# Antibody variants against a Streptomyces HEAT repeat protein

An arginine stands on one helix of the target, a HEAT repeat domain-containing protein from Streptomyces, next to a leucine and near two histidines. It offers an antibody both a charged tip to pair with and a long stem to lie against.

Target sequence: MDRPDVVLAAFERGEPRVGEAVIGLALNHDDPAAVLPMVARALESADREIRRQGVIALAHVARLHRTVDRRCLELLRRCPRGNEADDDLWSFVPHRELPPWLWRHHLRERLVDRLRRPFD

Starting antibody Fv: VH: QVQLVQSGAEVKKPGASVKVSCKASGYTPKWYQDHWVRQAPGQGLEWMGYIYSPYRQTNYHQNFKDRVTMTRDTSISTAYMELSRLRSDDTAVYYCARAGIGSESELALGPWGQGTTVTVSS VL: DIVMSQSPSSLSASVGDRVTITCKSSQSLFFSGQGRSRLAWYQQKPGKSPKLLIYWGSNLESGVPDRFSGSGSGTDFTLTISSLQPEDFATYYCQQYRSGYTFGQGTKLEIK

Structure prediction before any mutation:
Amino acid sequence: MDRPDVVLAAFERGEPRVGEAVIGLALNHDDPAAVLPMVARALESADREIRRQGVIALAHVARLHRTVDRRCLELLRRCPRGNEADDDLWSFVPHRELPPWLWRHHLRERLVDRLRRPFD
Amino acid sequence: QVQLVQSGAEVKKPGASVKVSCKASGYTPKWYQDHWVRQAPGQGLEWMGYIYSPYRQTNYHQNFKDRVTMTRDTSISTAYMELSRLRSDDTAVYYCARAGIGSESELALGPWGQGTTVTVSS
Amino acid sequence: DIVMSQSPSSLSASVGDRVTITCKSSQSLFFSGQGRSRLAWYQQKPGKSPKLLIYWGSNLESGVPDRFSGSGSGTDFTLTISSLQPEDFATYYCQQYRSGYTFGQGTKLEIK
């Protein structure tokens, strides 16, 4: 899937496989500015599986395009920490563009890892 | 490197189903797709679909969507492809192949299994 | 589906020859996020599974000899073997992964 207009129409029709289309869009569409609104729609879905697919799609945008937008960050904050987008935003997007709550998550993970490995 | 080892050859009658396994060993990337590709005798390669892992999202080629099911069991690092309502033109070697996500060769089919011959005859 | 057309269907060449195989896609394979085309080349020897040679149109897979090279962009792609070796006799497939996955019909390379 590489057509944002098709994904948008799928959301409007309530198609059950729209989350798969969003992942495909993130992997295959050239322009993150067209992809990120569809990721946001997945992240705000009432369907838990579509929200999970939105998290995966956001991870792919972060890795492939090294960018994110404010809306997707606001929606991601509502998700449990330690997800795929948390990791890939940290790995691929400049840290100065990332919100304090994501910084706190990754600093906490580093502290926990050091406490578990002092005897390794 | 990832190594993919497939289940053994199968002989089936028309109308039956076949389930081929593909077991991975070695390093596993955070995200990957396990693809299935078949090759009829003397013919080229035909892409059938993939499954994302560890998430169970599938993408099937239109020619197979009504007959194929791709699954996986991450506890034993194994992907499965099941093809139902077999007919004689389903006779082929069936390959699994893996596309890593986030690697340098991302989405290209890197490691391939050795292939599983499925023969469908009456 | 994006259609992939290979040319020639078969060829014979001698050890040391420069060999060129072409592949055309029905749609552009370019992906601007990576700045490259989503095209791969595979080698398949008789009785064996395919082996990845080239990804992103021109990137050589680890462990593949540097006599193999890929070039082209958009819709027109070329695999070149600069100095053919006896172990290079095989069938070669191009494959797009821009939108779904589609293989070319293959090019059988025979060594004289």

The structures here are computed, and so is every verdict on whether a substitution strengthens, weakens or preserves binding; nothing is measured. HC and LC mark the antibody's heavy and light chains, each numbered sequentially rather than by an antibody scheme. The parent sequence is the best design so far, on which each mutant is built.

## The first CDR loops and their neighbors

Mutant 1 combines HC W to N at position 31 with LC F to H at position 31. With these substitutions, the binder is expected to bind less tightly. In the parent sequence, HC W31 rests against target A59, H60 and E84, while LC F31 lies among target N28, H29, D30, L64 and H65. The mutant cannot be placed reliably. Smaller, more polar side chains probably cover these patches less well, though their separate effects are unknown. Neither is kept.

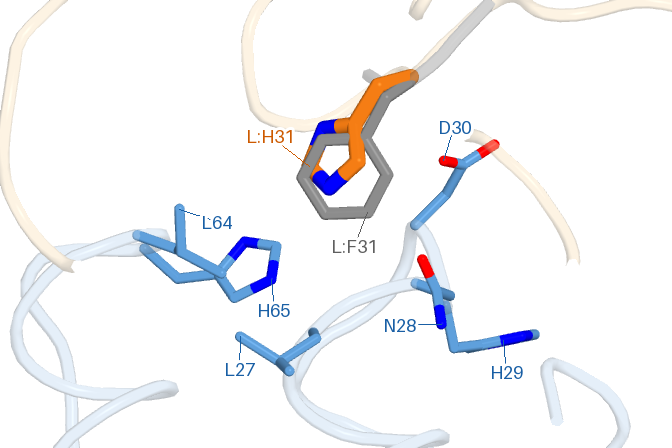
LC F to H at position 31, overlaid on the parent's pose near target L27, N28, H29, D30, L64 and H65, with the old side chain gray, the new one orange and target residues blue. Here and below, any dashes link polar atoms that lie close in one sampled model; the text counts only contacts that most of the models share.

Mutant 2 makes HC K to H at position 30 and HC G to W at position 102. Model output: greatly impaired binding to the target. HC K30 forms a salt bridge with target D87 in the parent, and HC G102 only grazes target R63. No dependable pose emerges for the mutant. A mostly neutral histidine would give up the charge pair, and tryptophan may crowd the loop. The parent stands.

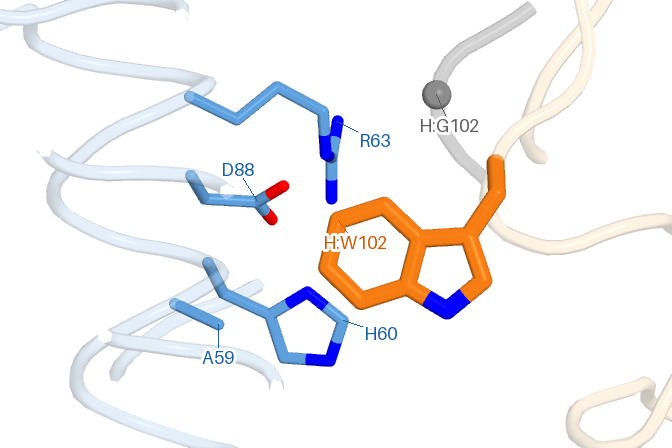
HC G to W at position 102, with target A59, H60, R63 and D88.

Mutant 3 carries HC Y to W at position 55, LC F to I at position 31 and LC R to N at position 98. Binding-wise, this variant is predicted to be impaired, and it is dropped. The parent's HC Y55 leans on target I56, and LC R98 both hydrogen-bonds to the target N28 backbone and pairs with target D30. The new arrangement is uncertain. Asparagine lacks arginine's reach and charge, but losing the LC F31 ring could also matter.

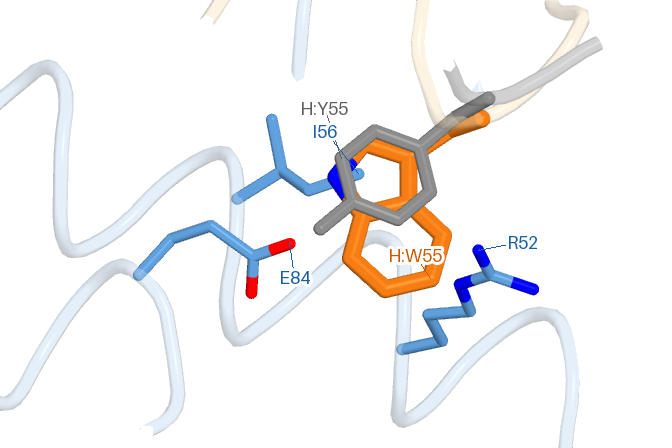
HC Y to W at position 55, overlaid on the parent's pose beside target R52, I56 and E84.

## HC CDR2 and CDR3

Mutant 4 pairs HC Y to W at position 55 with HC G to E at position 102. With these, the binder is expected to bind about as tightly. HC W55 keeps the contact with target I56 and spreads onto E49 and R52. HC E102, like the glycine, only skims target R63, while the HC I101 backbone gains a hydrogen bond to that arginine. The added contacts bring no clear net benefit, so the parent is unchanged.

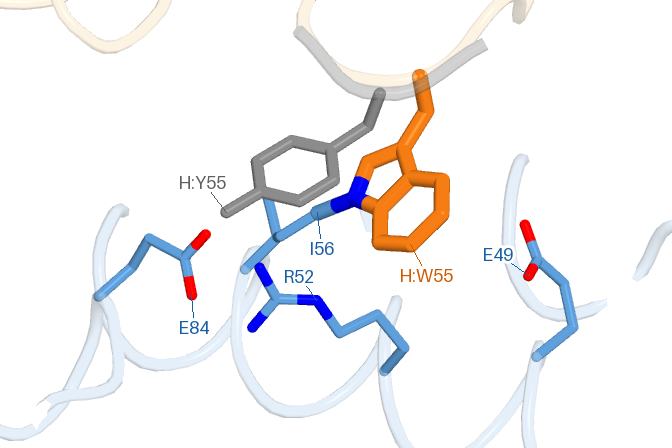
HC Y to W at position 55, with target E49, R52, I56 and E84.

Mutant 5 makes HC I to N at position 101 and HC G to E at position 102. Model output: improved binding to the target. The old residues brush target R63, and the isoleucine also H60, whereas neither replacement holds a lasting contact. The gains appear elsewhere: HC W31 and E106 settle against target R63, and HC K30 against target D87. A more polar loop may suit this solvent-facing spot and let its neighbors seat better. Both substitutions enter the parent sequence.

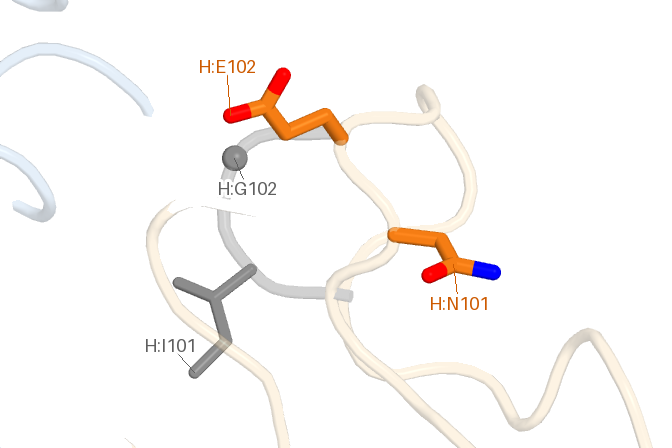
HC I to N at position 101 and G to E at position 102, with the old binder overlaid on the new pose and no target residue near enough to draw.

## Around target D87 and N28

Mutant 6 has HC K to Y at position 30 and HC W to T at position 31. Binding-wise, the variant is computed to be severely impaired. The parent uses HC K30 to pair with target D87 and HC W31 to cover target H60 and R63. The mutant has no trustworthy pose, plausibly because it loses a charge and a broad ring together. It is set aside.

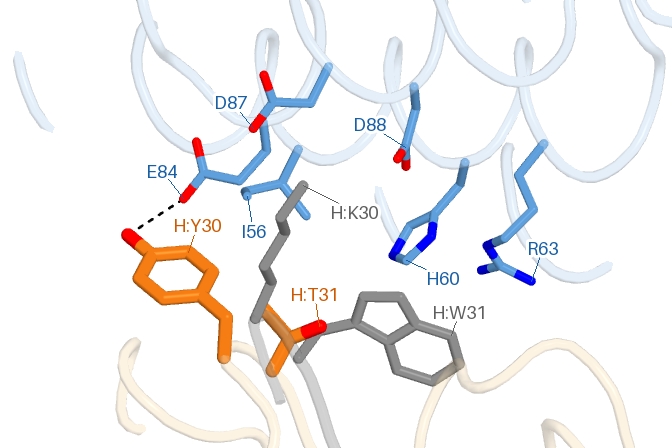
HC K to Y at position 30 and W to T at position 31, with target I56, H60, R63, E84, D87 and D88.

Mutant 7 changes only LC R to T at position 38. With this substitution, the binder is expected to bind far less tightly. LC R38 hydrogen-bonds to target N28 and to the backbone of target L27. The mutant's placement is unresolved, but threonine is probably too short to reach either partner. The arginine stays.

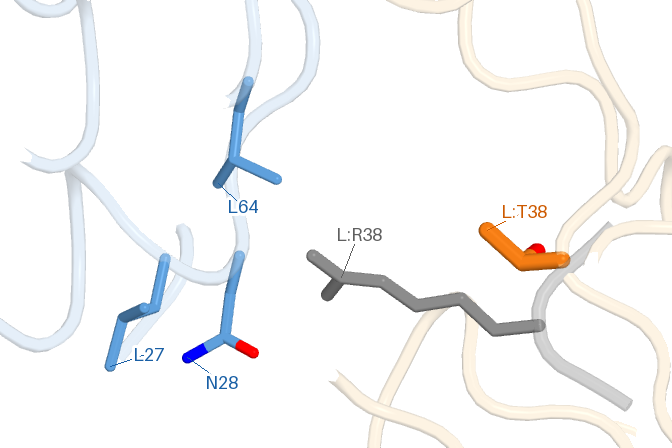
LC R to T at position 38, with target L27, N28 and L64.

Mutant 8 combines HC K to N at position 30, LC R to K at position 38 and LC R to E at position 98. Model output: strongly impaired binding. The parent's links to target D87, L27, N28 and D30 are all at stake, and no reliable complex forms. Glutamate at LC 98 could repel target D30, while lysine at LC 38 keeps the charge without arginine's hydrogen-bonding geometry. The loss cannot be pinned on one substitution, and none is retained.

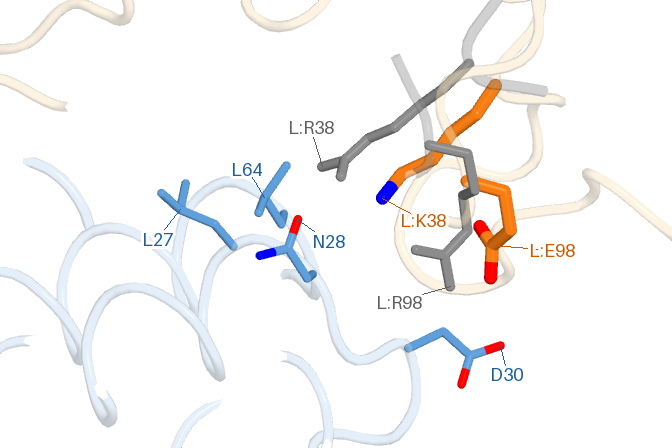
LC R to K at position 38 and R to E at position 98, with target L27, N28, D30 and L64.

## The helical face under HC CDR2

Mutant 9 is HC Q to L at position 57. Binding-wise, this variant is predicted to be impaired. Glutamine lies against target E20. Leucine keeps that contact and adds target I23, and LC F31 picks up target H29. These contacts do not explain the decline, although a polar amide may be the better neighbor for a glutamate. HC Q57 remains.

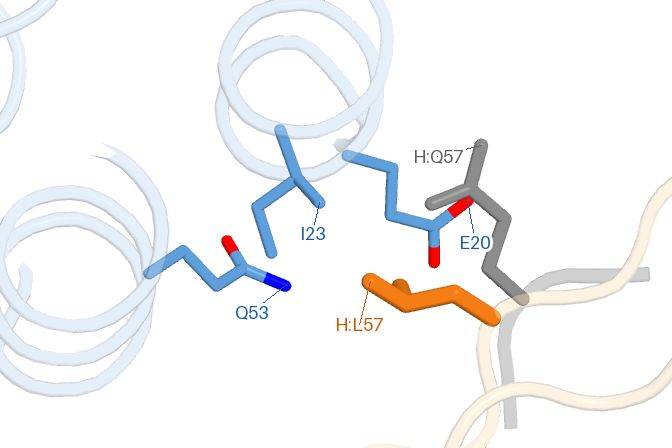
HC Q to L at position 57, with target E20, I23 and Q53.

Mutant 10 joins HC K to H at position 30 with HC Y to W at position 55. With both, the binder is expected to bind much less tightly, and the pair is rejected. In the parent, HC K30 pairs with target D87 and HC Y55 lies across target R52, Q53 and I56. The mutant's contacts cannot be read with confidence. Since HC W55 is tolerated in mutant 4, suspicion falls on the histidine, although the backgrounds differ.

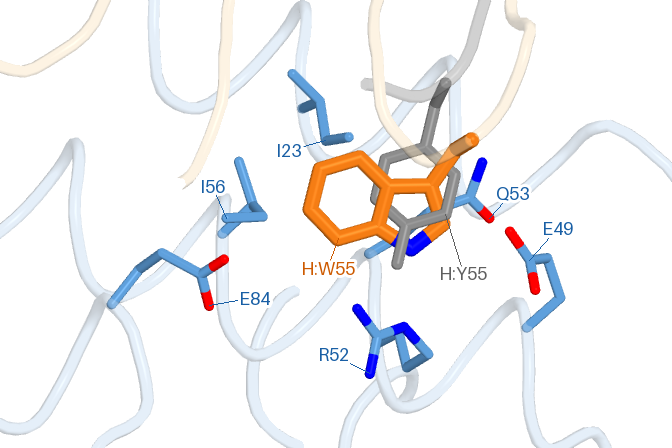
HC Y to W at position 55, with target I23, E49, R52, Q53, I56 and E84.

Mutant 11 is HC Y to L at position 52. Model output: greatly impaired binding to the target. HC Y52 presses on target I56 and H60 and hydrogen-bonds to that histidine. Leucine offers neither ring nor hydroxyl, which likely explains why no convincing pose is found. The tyrosine is kept.

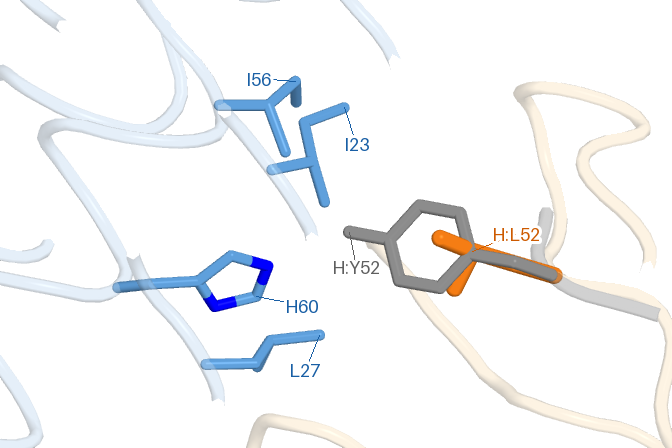
HC Y to L at position 52, overlaid on the parent's pose with target I23, L27, I56 and H60.

## Around target R63

Mutant 12 makes three HC substitutions: E to G at position 102, E to W at position 106 and L to Q at position 107. Binding-wise, the modelled variant is improved. The salt bridge from HC E106 to target R63 gives way to a tryptophan lying against target R63, L64 and F92. HC 102 still has no stable contact, and HC 107 extends its faint touch on target L27 to N28 and L64.

Elsewhere, HC P54 meets target I56 and LC S32 gains a hydrogen bond to target D30, while LC F31 and R38 let go of target N28. Burial of the nonpolar patch by tryptophan is a plausible cause, but no mutant isolates it. All three substitutions carry forward.

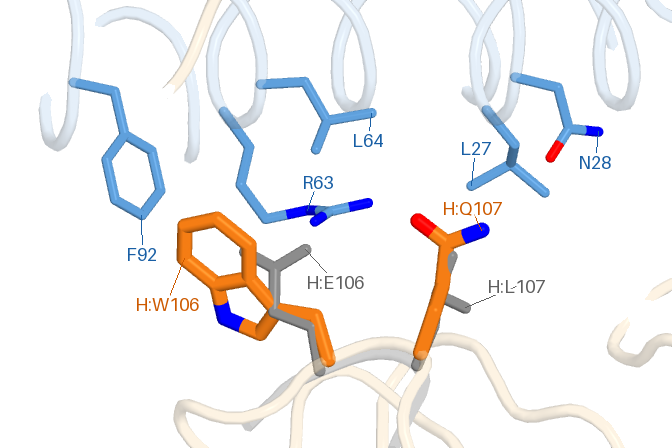
HC E to W at position 106 and L to Q at position 107, with target L27, N28, R63, L64 and F92.

## The rim of the site

Mutant 13 is HC Y to T at position 55. With this substitution, the binder is expected to bind far more tightly. Tyrosine spreads over target E49, R52, Q53 and I56, whereas threonine only brushes target I23, Q53 and I56, so the contacts alone do not explain the gain. Perhaps a bulky ring, whether tyrosine or tryptophan, fits awkwardly against this largely polar patch. HC T55 joins the parent sequence.

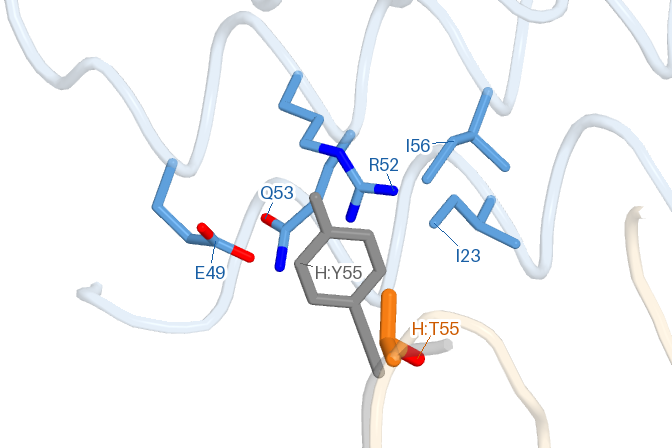
HC Y to T at position 55, with target I23, E49, R52, Q53 and I56.

Mutant 14 combines HC K to H at position 30 with LC R to V at position 38. Model output: severely impaired binding. HC K30 by now only grazes target D87, and histidine does more, touching target E84 and D87 and hydrogen-bonding to the latter. LC V38, however, loses the bond to the target L27 backbone. Hydrogen bonds from HC Q57 to the target E20 backbone and from the LC S32 backbone to target D30 also disappear. Mutant 7 makes the missing arginine the likelier cause. Neither substitution is kept.

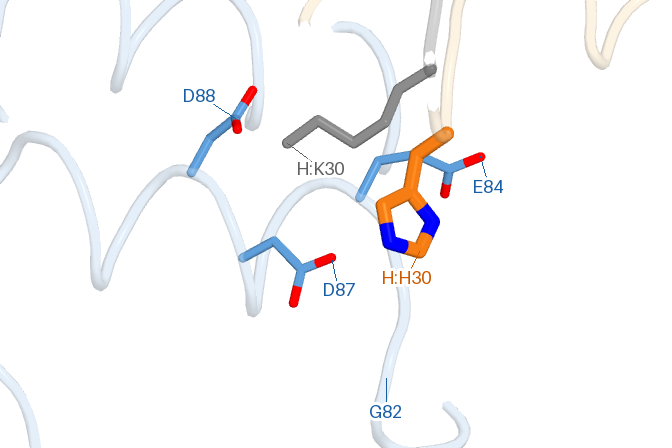
HC K to H at position 30, with target G82, E84, D87 and D88.

## The whole interface

The best design is mutant 13, predicted to bind far better than the start, with a confidently modelled interface. It carries HC T55, N101, W106 and Q107, with HC 102 back to glycine and the LC unchanged.

Final sequence: VH: QVQLVQSGAEVKKPGASVKVSCKASGYTPKWYQDHWVRQAPGQGLEWMGYIYSPTRQTNYHQNFKDRVTMTRDTSISTAYMELSRLRSDDTAVYYCARAGNGSESWQALGPWGQGTTVTVSS VL: DIVMSQSPSSLSASVGDRVTITCKSSQSLFFSGQGRSRLAWYQQKPGKSPKLLIYWGSNLESGVPDRFSGSGSGTDFTLTISSLQPEDFATYYCQQYRSGYTFGQGTKLEIK

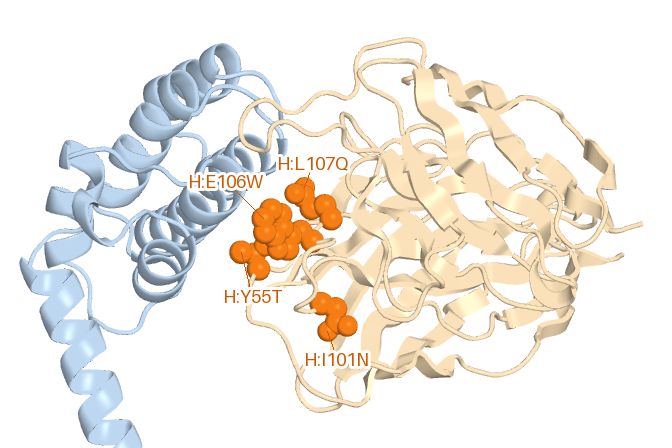
The final complex, with the target pale blue, the binder pale orange and side chains that differ from the start as orange spheres.

The predictions favor aromatic side chains over the target's central helical surface: HC W31 on H60 and R63, HC W106 on R63, L64 and F92, and LC F31 on L64 and H65. HC Y52, the only one of these rings tested alone, covers target I23 and L27 and hydrogen-bonds to H60. Along target L27 to D30, they favor polar partners, especially the long arginine at LC 38, supported by LC R98 and S32. Threonine suits HC 55 and glutamine suits HC 57.

They argue against shortening the LC arginines, removing the central rings or placing a bulky ring at HC 55. HC K30 is safest left alone, since every mutant replacing it fares far worse, though always alongside other substitutions. At HC 55 and 57, touching more of the target does not mean tighter predicted binding.